Edits to an antibody Fv against a Streptomyces anti-sigma factor antagonist

The target, an anti-sigma factor antagonist from Streptomyces: MLPNRFDLVVSAQPDVTVVTVTGELDMTTCPYVTRATDDLTLKGQILALDLSALTYMDSSGLNVLLTLRNRAHAEDGVLHLCGVPRQALRVLDLTGTRNLFTLRPCLTP

The starting Fv, numbered sequentially along each chain: VH: EVQLVQSGAEVKKPGSSVKVSCKASGYTFTDYEIHWVRQAPGQGLEWIGEIDPETGEKNYNQKFKDRATLTVDKSTSTAYMELSSLRSEDTAVYYCARTGDKDYYYFGFAIWGQGTLVTVSS VL: DIQMTQSPSSVSASVGDRVTITCKASQGINDYLAWYQQKPGKSPKLLIYAGNNLQSGVPSRFSDSGSGTDFTLTISSLQPEDFATYFCQQSQYLPFTFGGGTKVEIK

Predicted complex (target, then binder):
Amino acid sequence: MLPNRFDLVVSAQPDVTVVTVTGELDMTTCPYVTRATDDLTLKGQILALDLSALTYMDSSGLNVLLTLRNRAHAEDGVLHLCGVPRQALRVLDLTGTRNLFTLRPCLTP
Amino acid sequence: EVQLVQSGAEVKKPGSSVKVSCKASGYTFTDYEIHWVRQAPGQGLEWIGEIDPETGEKNYNQKFKDRATLTVDKSTSTAYMELSSLRSEDTAVYYCARTGDKDYYYFGFAIWGQGTLVTVSS
Amino acid sequence: DIQMTQSPSSVSASVGDRVTITCKASQGINDYLAWYQQKPGKSPKLLIYAGNNLQSGVPSRFSDSGSGTDFTLTISSLQPEDFATYFCQQSQYLPFTFGGGTKVEIK
């Protein structure tokens, strides 16, 4: 069962997999993101994390994003972060990690 | 100084194509995406698409995907927008634009070309 | 596509008046909204981006408030040079979409 007010939706397509995260991304919720992405084949694929409905992210959330970025690079895939909200952008800024990520507008509402 | 300078006005017949150029200066051309936006007379603004000059990656508004082609020439720091199968409703001023920050697509379009009027009439 | 509904379509006001222009998104766009000013025959000019960030060289009488779906541009004391059409633009989703515009006329 997902933690209260957290939701995660995976939409797999031939060229891109969209993982939509709703709510808070912290130590209690990060394992659900890891679990949802573990079985994905990233080679030649875009993994798009839609963060437009994210309300909060801490250092645990950042670590999951960095892990996914590093895995995508290692597997010759691409990680995109879509619609990143202001609080999460501040976390990326404060940690000096923003330029490690490809930030994009969201492709679908 | 950062500038985007566009080609001159064009008058076209229905069914033809137009290619508008946008020459960039005052910055490293490959560091920023070039966006294209149009404005019909007395109307609002409509985003056509974007191109990354470094990689050639493009995104189109679905409305234009079958008729618009975005290209760049890195050697001349020039972006191009071609619109085919022109109709009277394509009469508009076409702008190229760039964001204020290369890493932040949401910083708005701080730099605009002067606009190119394309008139489609028989 | 995200519909951007801008109101009013026009406003007539006197120098010194407070003018407010509203922009509503058809779904949440966080604070990824920009405001532009456009004078006849000219390119749009960026005023405000990504919430209440004032573009360099823009007078402090311009401000933005709101988040999510409902946004307001405020001109706190209208000046003669503020005669123009104003547009909002969302950048949360592709395609980028613009409001229909608000023409501000000085009485």
């Amino acid at each position: 069962m997902l933690p209260n007010r957290f939701d995660l939706v995976v939409s797999a397509q031939p060229d891109v997999t969209v993982v939509t995260v709703t709510g808070e991304l912290d130590m209690t919720t990060c394992p659900y993101v890891t679990r949802a992405t573990d079985d994905l084949t990233l080679k030649g694929q875009i993994l798009a994390l839609d963060l437009s409905a994210l309300t909060y992210m801490d250092s645990s959330g950042l670590n999951v994003l960095l892990t996914l970025r590093n895995r995508a690079h290692a597997e010759d895939g691409v990680l995109h972060l879509c619609g990143v909200p202001r609080q999460a952008l501040r976390v990326l800024d404060l940690t000096g990690t923003r330029n490690l990520f490809t930030l994009r507008p969201c492709l679908t509402p | 100084e950062v500038q985007l300078v566009q080609s001159g006005a064009e008058v076209k017949k229905p069914g033809s194509s137009v290619k508008v150029s946008c020459k960039a200066s005052g910055y490293t051309f490959t560091d920023y995406e070039i966006h294209w936006v149009r404005q019909a007379p007395g109307q609002g603004l409509e985003w056509i698409g974007e191109i990354d000059p470094e990689t050639g990656e493009k995104n189109y508004n679905q409305k234009f995907k079958d008729r618009a082609t975005l290209t760049v020439d890195k050697s001349t720091s020039t972006a191009y927008m071609e619109l085919s199968s022109l109709r009277s409703e394509d009469t508009a001023v076409y702008y190229c634009a760039r964001t204020g920050d290369k890493d932040y697509y949401y910083f708005g379009f701080a730099i605009w070309g002067q606009g190119t009027l394309v008139t489609v009439s028989s | 596509d995200i519909q951007m509904t801008q109101s009013p379509s026009s406003v007539s006001a006197s120098v010194g008046d407070r003018v407010t222009i509203t922009c509503k998104a058809s779904q949440g766009i966080n604070d990824y909204l920009a405001w532009y000013q456009q004078k006849p025959g000219k390119s749009p000019k960026l005023l405000i981006y990504a919430g209440n960030n004032l573009q360099s060289g823009v007078p402090s009488r311009f401000s933005d408030s709101g988040s999510g779906t409902d946004f307001t541009l405020t001109i706190s004391s209208l000046q003669p040079e503020d005669f123009a059409t104003y547009f909002c633009q969302q950048s949360q989703y592709l395609p980028f979409t613009f409001g229909g515009g608000t023409k501000v006329e000085i009485k």

Every structure and binding outcome described here was computed rather than measured.

1. With heavy Y104D, predicted binding came out stronger than for the starting design. The tyrosine, in CDR-H3, had lain against target R98 and hydrogen-bonded to both that arginine and target D93. The aspartate gave up those contacts for a salt bridge with R98. A charged partner apparently suited this helical arginine better than an aromatic ring did, even with an acidic target residue nearby. This mutant became the running best.

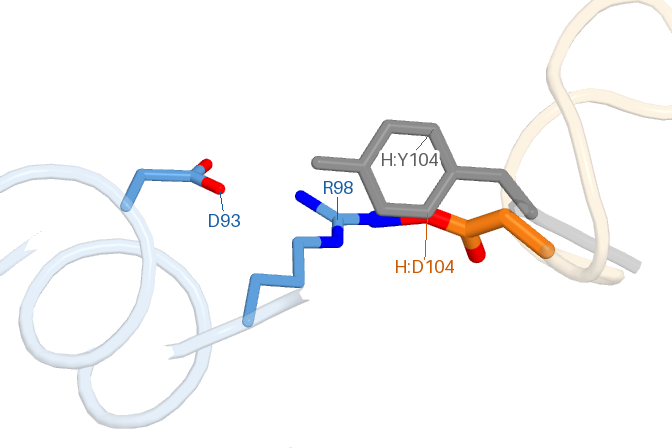
Heavy Y104D beside target D93 and R98, with the old side chain in gray, the new one in orange and the target residues in blue. In every panel, a dashed line is a polar contact in that particular model; only those that persist from model to model count as bonds in the text.

2. The light D31N mutant was expected to bind the target less avidly than the running best. This CDR-L1 aspartate had formed a salt bridge with target R86 in the starting design, although in the running best it only grazed the arginine, as did the asparagine. The contacts therefore did not explain the loss. Since the two side chains are nearly the same shape, the likeliest cause was the missing charge, which can attract an arginine without close contact. Light D31 stayed.

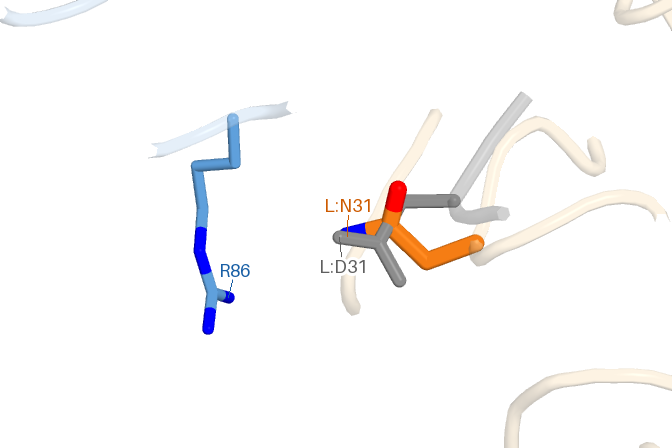
Light D31N beside target R86.

3. When heavy Y105R was introduced, modelled binding held about steady. The CDR-H3 tyrosine had rested against target R104 and P105, whereas the arginine lay against target L89 and formed a salt bridge with target D93. It also came close to the positive charge of target R98. That repulsion and the lost packing may have cancelled whatever the new ion pair offered, and the edit was not carried forward.

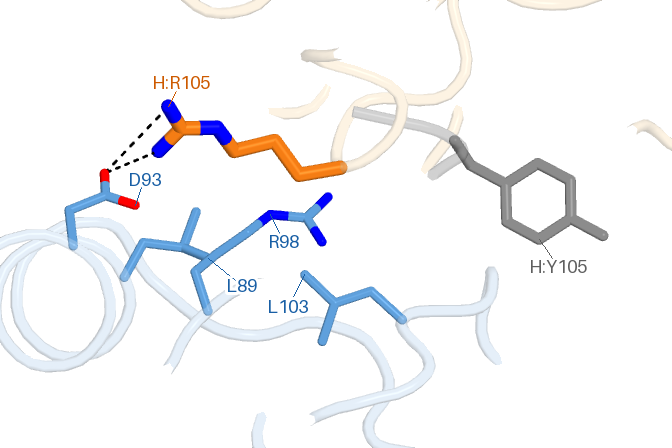
Heavy Y105R, with the old binder laid onto the new pose, among target L89, D93, R98 and L103.

4. The binder bearing heavy Y105W was predicted to stick to the target worse than the running best. The tryptophan kept the tyrosine's contacts with target R104 and P105, reached target L89 and L103 as well, and hydrogen-bonded to the backbone of L103. Elsewhere, however, light Y32 and light Q92 both lost their packing against target G83. The larger ring may have improved its own fit at the expense of how the light chain was seated. The tyrosine was retained.

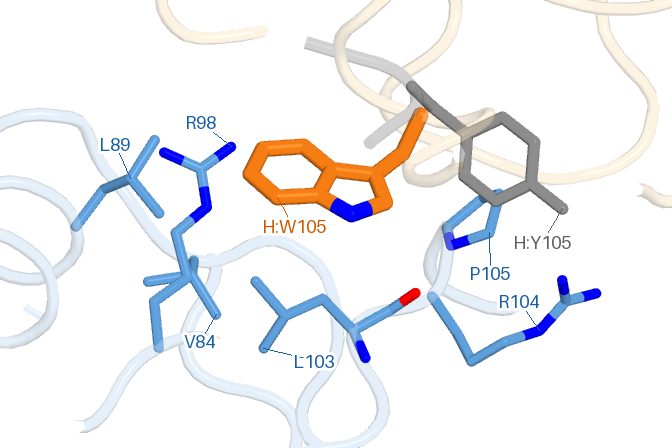
Heavy Y105W among target V84, L89, R98, L103, R104 and P105.

5. With light Q92L, the binder's computed hold on the target tightened. This CDR-L3 position kept its main-chain hydrogen bond to the backbone of target C106, while the side chain's packing shifted from target G83 to target S52. Around it, light Y93 gained a hydrogen bond to target D50 and contact with target L107, and heavy F107 came against target R104. In exchange, heavy Y105 lost its packing with target R104, and light Y32 its packing with target V84. The benefit may thus have come as much from this resettling of the interface as from the nonpolar leucine itself. The mutant became the running best, carrying heavy Y104D with it.

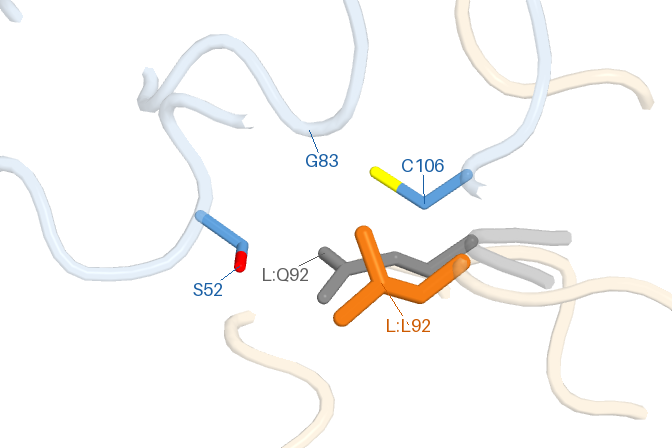
Light Q92L beside target S52, G83 and C106.

6. The heavy E50D mutant's predicted engagement with the target faded sharply. The glutamate, in CDR-H2, had formed a salt bridge with target R104, a strand residue that heavy E33 also paired with in the starting design. Aspartate carries the same charge on a side chain one methylene shorter, and it made no lasting contact with the target. The position seemed to need reach as well as charge, so even this conservative edit was costly. Heavy E50 stayed.

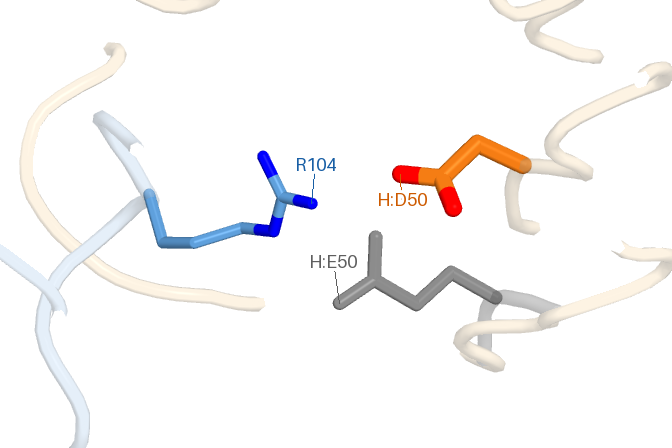
Heavy E50D beside target R104.

7. With heavy F107V/light L92I, computed binding came out weaker than for the running best. The CDR-H3 phenylalanine had lain against target R104 and P105, and the smaller valine held on to neither. The isoleucine preserved the leucine's contact with target S52 and its backbone bond to target C106, and added target G83. Elsewhere, heavy D104 recovered a salt bridge with target R98 that had lapsed in the running best, and the backbone of light L94 gained a hydrogen bond to target T108. Loss of the ring looked the more plausible cause of the decline, but this mutant could not separate the two edits. Neither was kept.

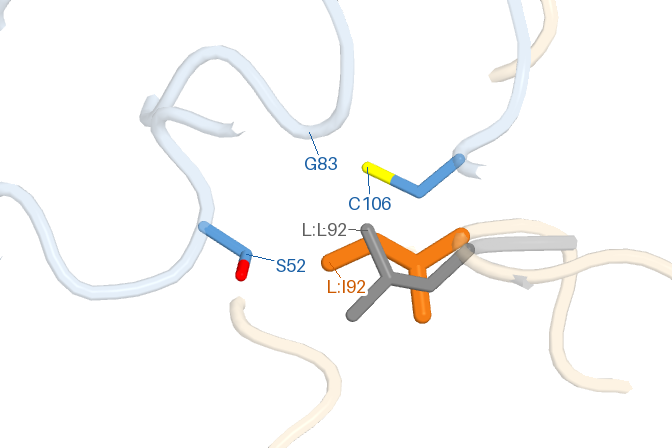
Light L92I beside target S52, G83 and C106.

8. The light Y93N mutant was expected to bind the target much as the running best did. The CDR-L3 tyrosine had hydrogen-bonded to target D50 and S52 and lain along target C106 and L107, whereas the asparagine only brushed target C106 and T108. Its neighbour, light L94, gained hydrogen bonds from its main chain to target T108, including a backbone-to-backbone pairing. That closer pairing may have made up for the lost side-chain contacts. The running best kept its tyrosine.

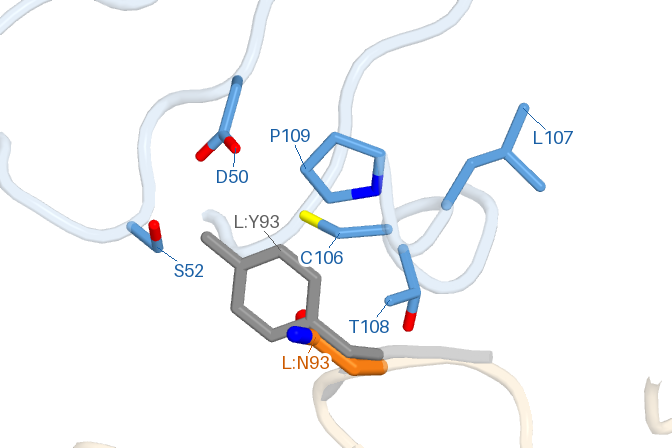
Light Y93N among target D50, S52 and C106 through P109.

9. Introducing heavy E57R/light S91V gave tighter predicted binding. The CDR-H2 glutamate had made no consistent contact, while the arginine reached target I46, in a strand, and lay against it. In CDR-L3, the valine touched target P105 as lightly as the serine had, and heavy F107 extended its packing to target L103. The arginine's long aliphatic stem could suit an isoleucine, and the valine might have helped shape the neighbouring loops, but the gain could not be assigned to either edit alone. Both passed into the new running best.

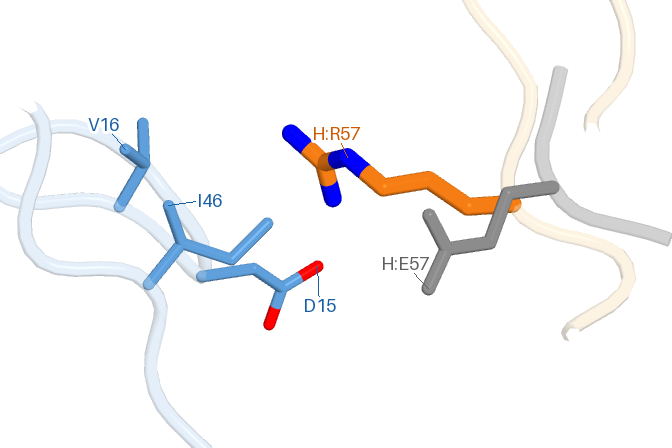
Heavy E57R beside target D15, V16 and I46.

10. The binder bearing light Y93D was modelled as sticking to the target worse than the running best. The tyrosine's hydrogen bonds to target D50 and S52 disappeared, and its packing along target C106, L107 and T108 dwindled to a glancing touch on C106 and T108. Asparagine had lost much the same contacts at no evident cost, so the missing ring was not a sufficient explanation. The aspartate brought no compensating backbone bonds, and its charge may have been unwelcome near target D50, though the two edits were tested on different backgrounds. Light Y93 stayed.

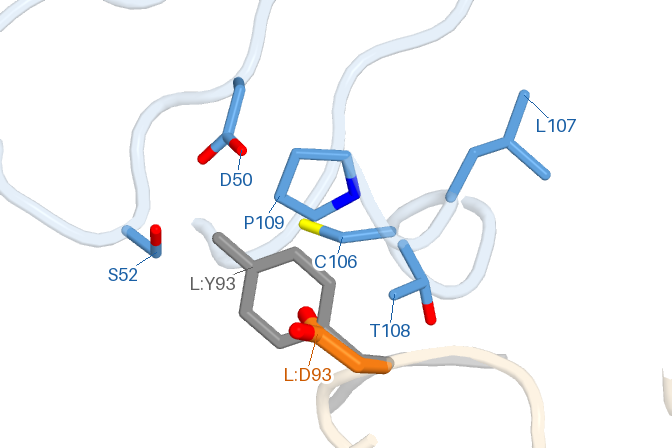
Light Y93D among target D50, S52 and C106 through P109.

11. With light F96G, the binder's predicted hold on the target loosened greatly. The CDR-L3 phenylalanine had sat against target P105, a favourable kind of pairing between an aromatic face and a proline ring. Glycine left nothing to meet the proline. It probably opened a cavity and may also have made the loop more flexible, which would help explain so large a loss. The edit was dropped.

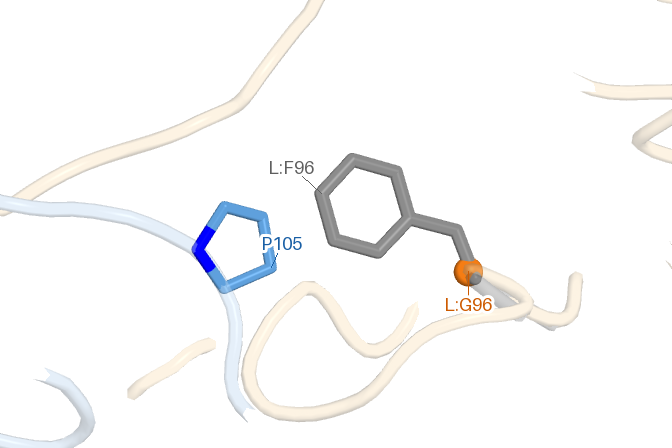
Light F96G beside target P105.

12. The light Y32I mutant's modelled engagement with the target fell away steeply. The CDR-L1 tyrosine had covered target G83 and V84 and hydrogen-bonded to the backbone of V84, while the isoleucine kept only the contact with G83. A flat ring can lie close over a loop at a glycine and deliver a hydroxyl to the adjacent main chain. A shorter, branched, nonpolar side chain was apparently a poor substitute on both counts, and light Y32 was retained.

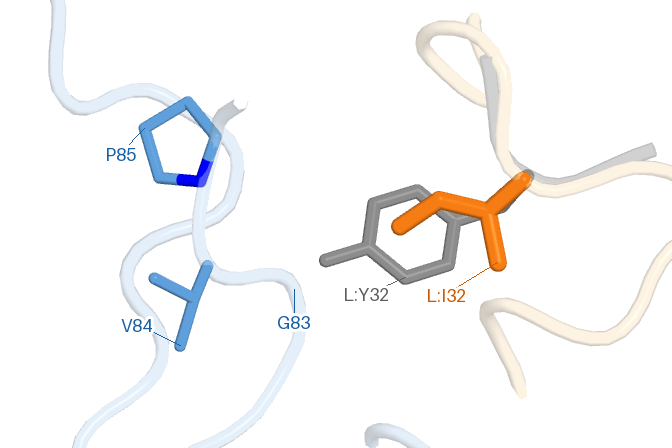
Light Y32I beside target G83, V84 and P85.

13. With heavy E50D/R57V, predicted binding came out far weaker than for the running best. Shortening heavy E50 again removed its salt bridge with target R104, and the valine lost the arginine's contact with target I46, so neither CDR-H2 position kept a regular partner. Heavy E50D alone had already caused a large drop on an earlier background and could have accounted for this one. The valine's share remained unknown, and both edits were discarded.

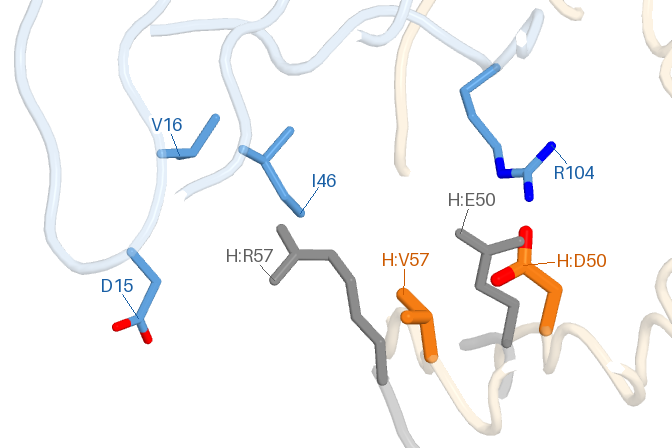
Heavy E50D/R57V with target D15, V16, I46 and R104.

14. The heavy Y106L mutant was expected to bind the target about as avidly as the running best. This CDR-H3 tyrosine had lain against target L89 in the starting design, but it no longer engaged the target consistently, and neither did the leucine. With no contact to lose and none gained, the position seemed indifferent to the exchange. The running best was left as it was.

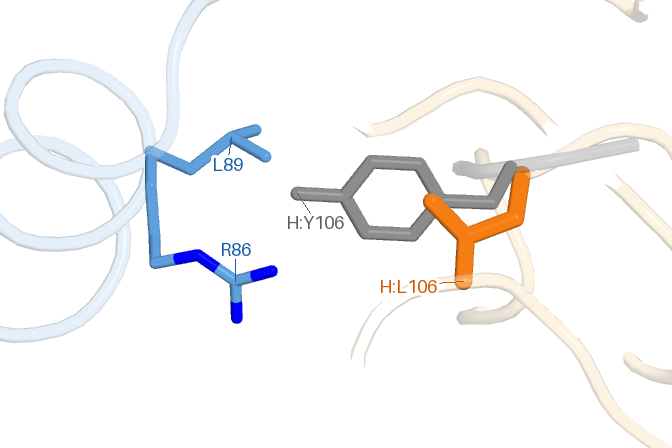
Heavy Y106L with target R86 and L89.

15. Introducing heavy F107L gave looser computed binding. The phenylalanine had spanned target L103, R104 and P105, and the leucine maintained contact with none of them. Valine had likewise fallen short at this position, but here the edit stood alone. Hydrophobicity by itself was apparently not enough, and the length and flat face of the ring seemed necessary to meet this stretch of the target. Heavy F107 stayed.

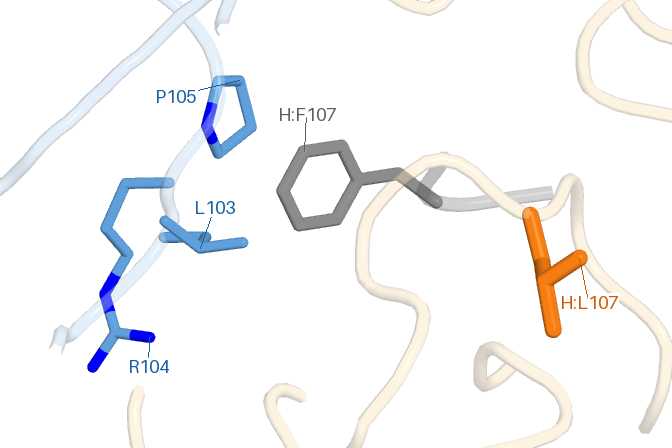
Heavy F107L beside target L103, R104 and P105.

The best design overall was the ninth mutant, which carried heavy E57R/Y104D and light S91V/Q92L. It was predicted to bind far better than the starting Fv, and its interface was modelled with confidence.

Its sequence: VH: EVQLVQSGAEVKKPGSSVKVSCKASGYTFTDYEIHWVRQAPGQGLEWIGEIDPETGRKNYNQKFKDRATLTVDKSTSTAYMELSSLRSEDTAVYYCARTGDKDDYYFGFAIWGQGTLVTVSS VL: DIQMTQSPSSVSASVGDRVTITCKASQGINDYLAWYQQKPGKSPKLLIYAGNNLQSGVPSRFSDSGSGTDFTLTISSLQPEDFATYFCQQVLYLPFTFGGGTKVEIK

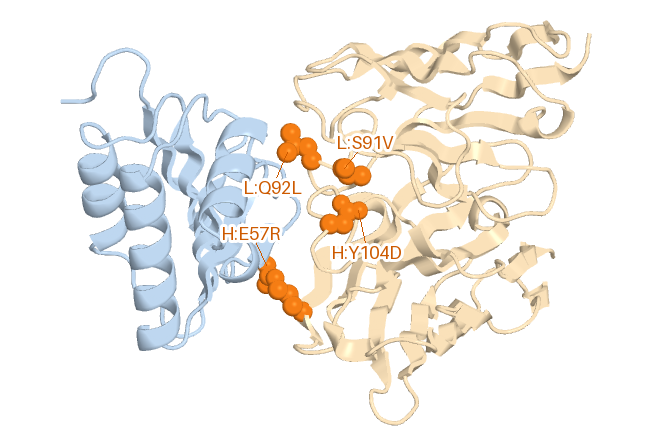
The whole final complex, with the target in pale blue, the binder in pale orange and the side chains that differ from the start as orange spheres.

Taken together, the predictions favoured a binder built around target L103 through T108. Target R104 paired with heavy E33 and E50, and heavy position 50 needed the full length of a glutamate. Aromatic rings were preferred at heavy F107 and light F96, both of which met target P105. Light L92 and L94 held the backbone of target C106 through their own main chains, with leucine preferred to glutamine at light position 92. Beside this core, the models favoured a tyrosine at light position 32, over target G83 and V84, and a negative charge at light position 31, near target R86.

Further out, aspartate was preferred to tyrosine at heavy position 104, although its salt bridge with target R98 came and went and was absent from the final model. Heavy R57 and light V91 were favoured as a pair. There was room for arginine at heavy position 105, leucine at heavy position 106 and asparagine at light position 93, none with a clear gain. The predictions argued against shortening heavy E50, neutralising light D31, putting tryptophan at heavy position 105, placing aspartate at light position 93, or trading the rings of light Y32, light F96 and heavy F107 for smaller residues.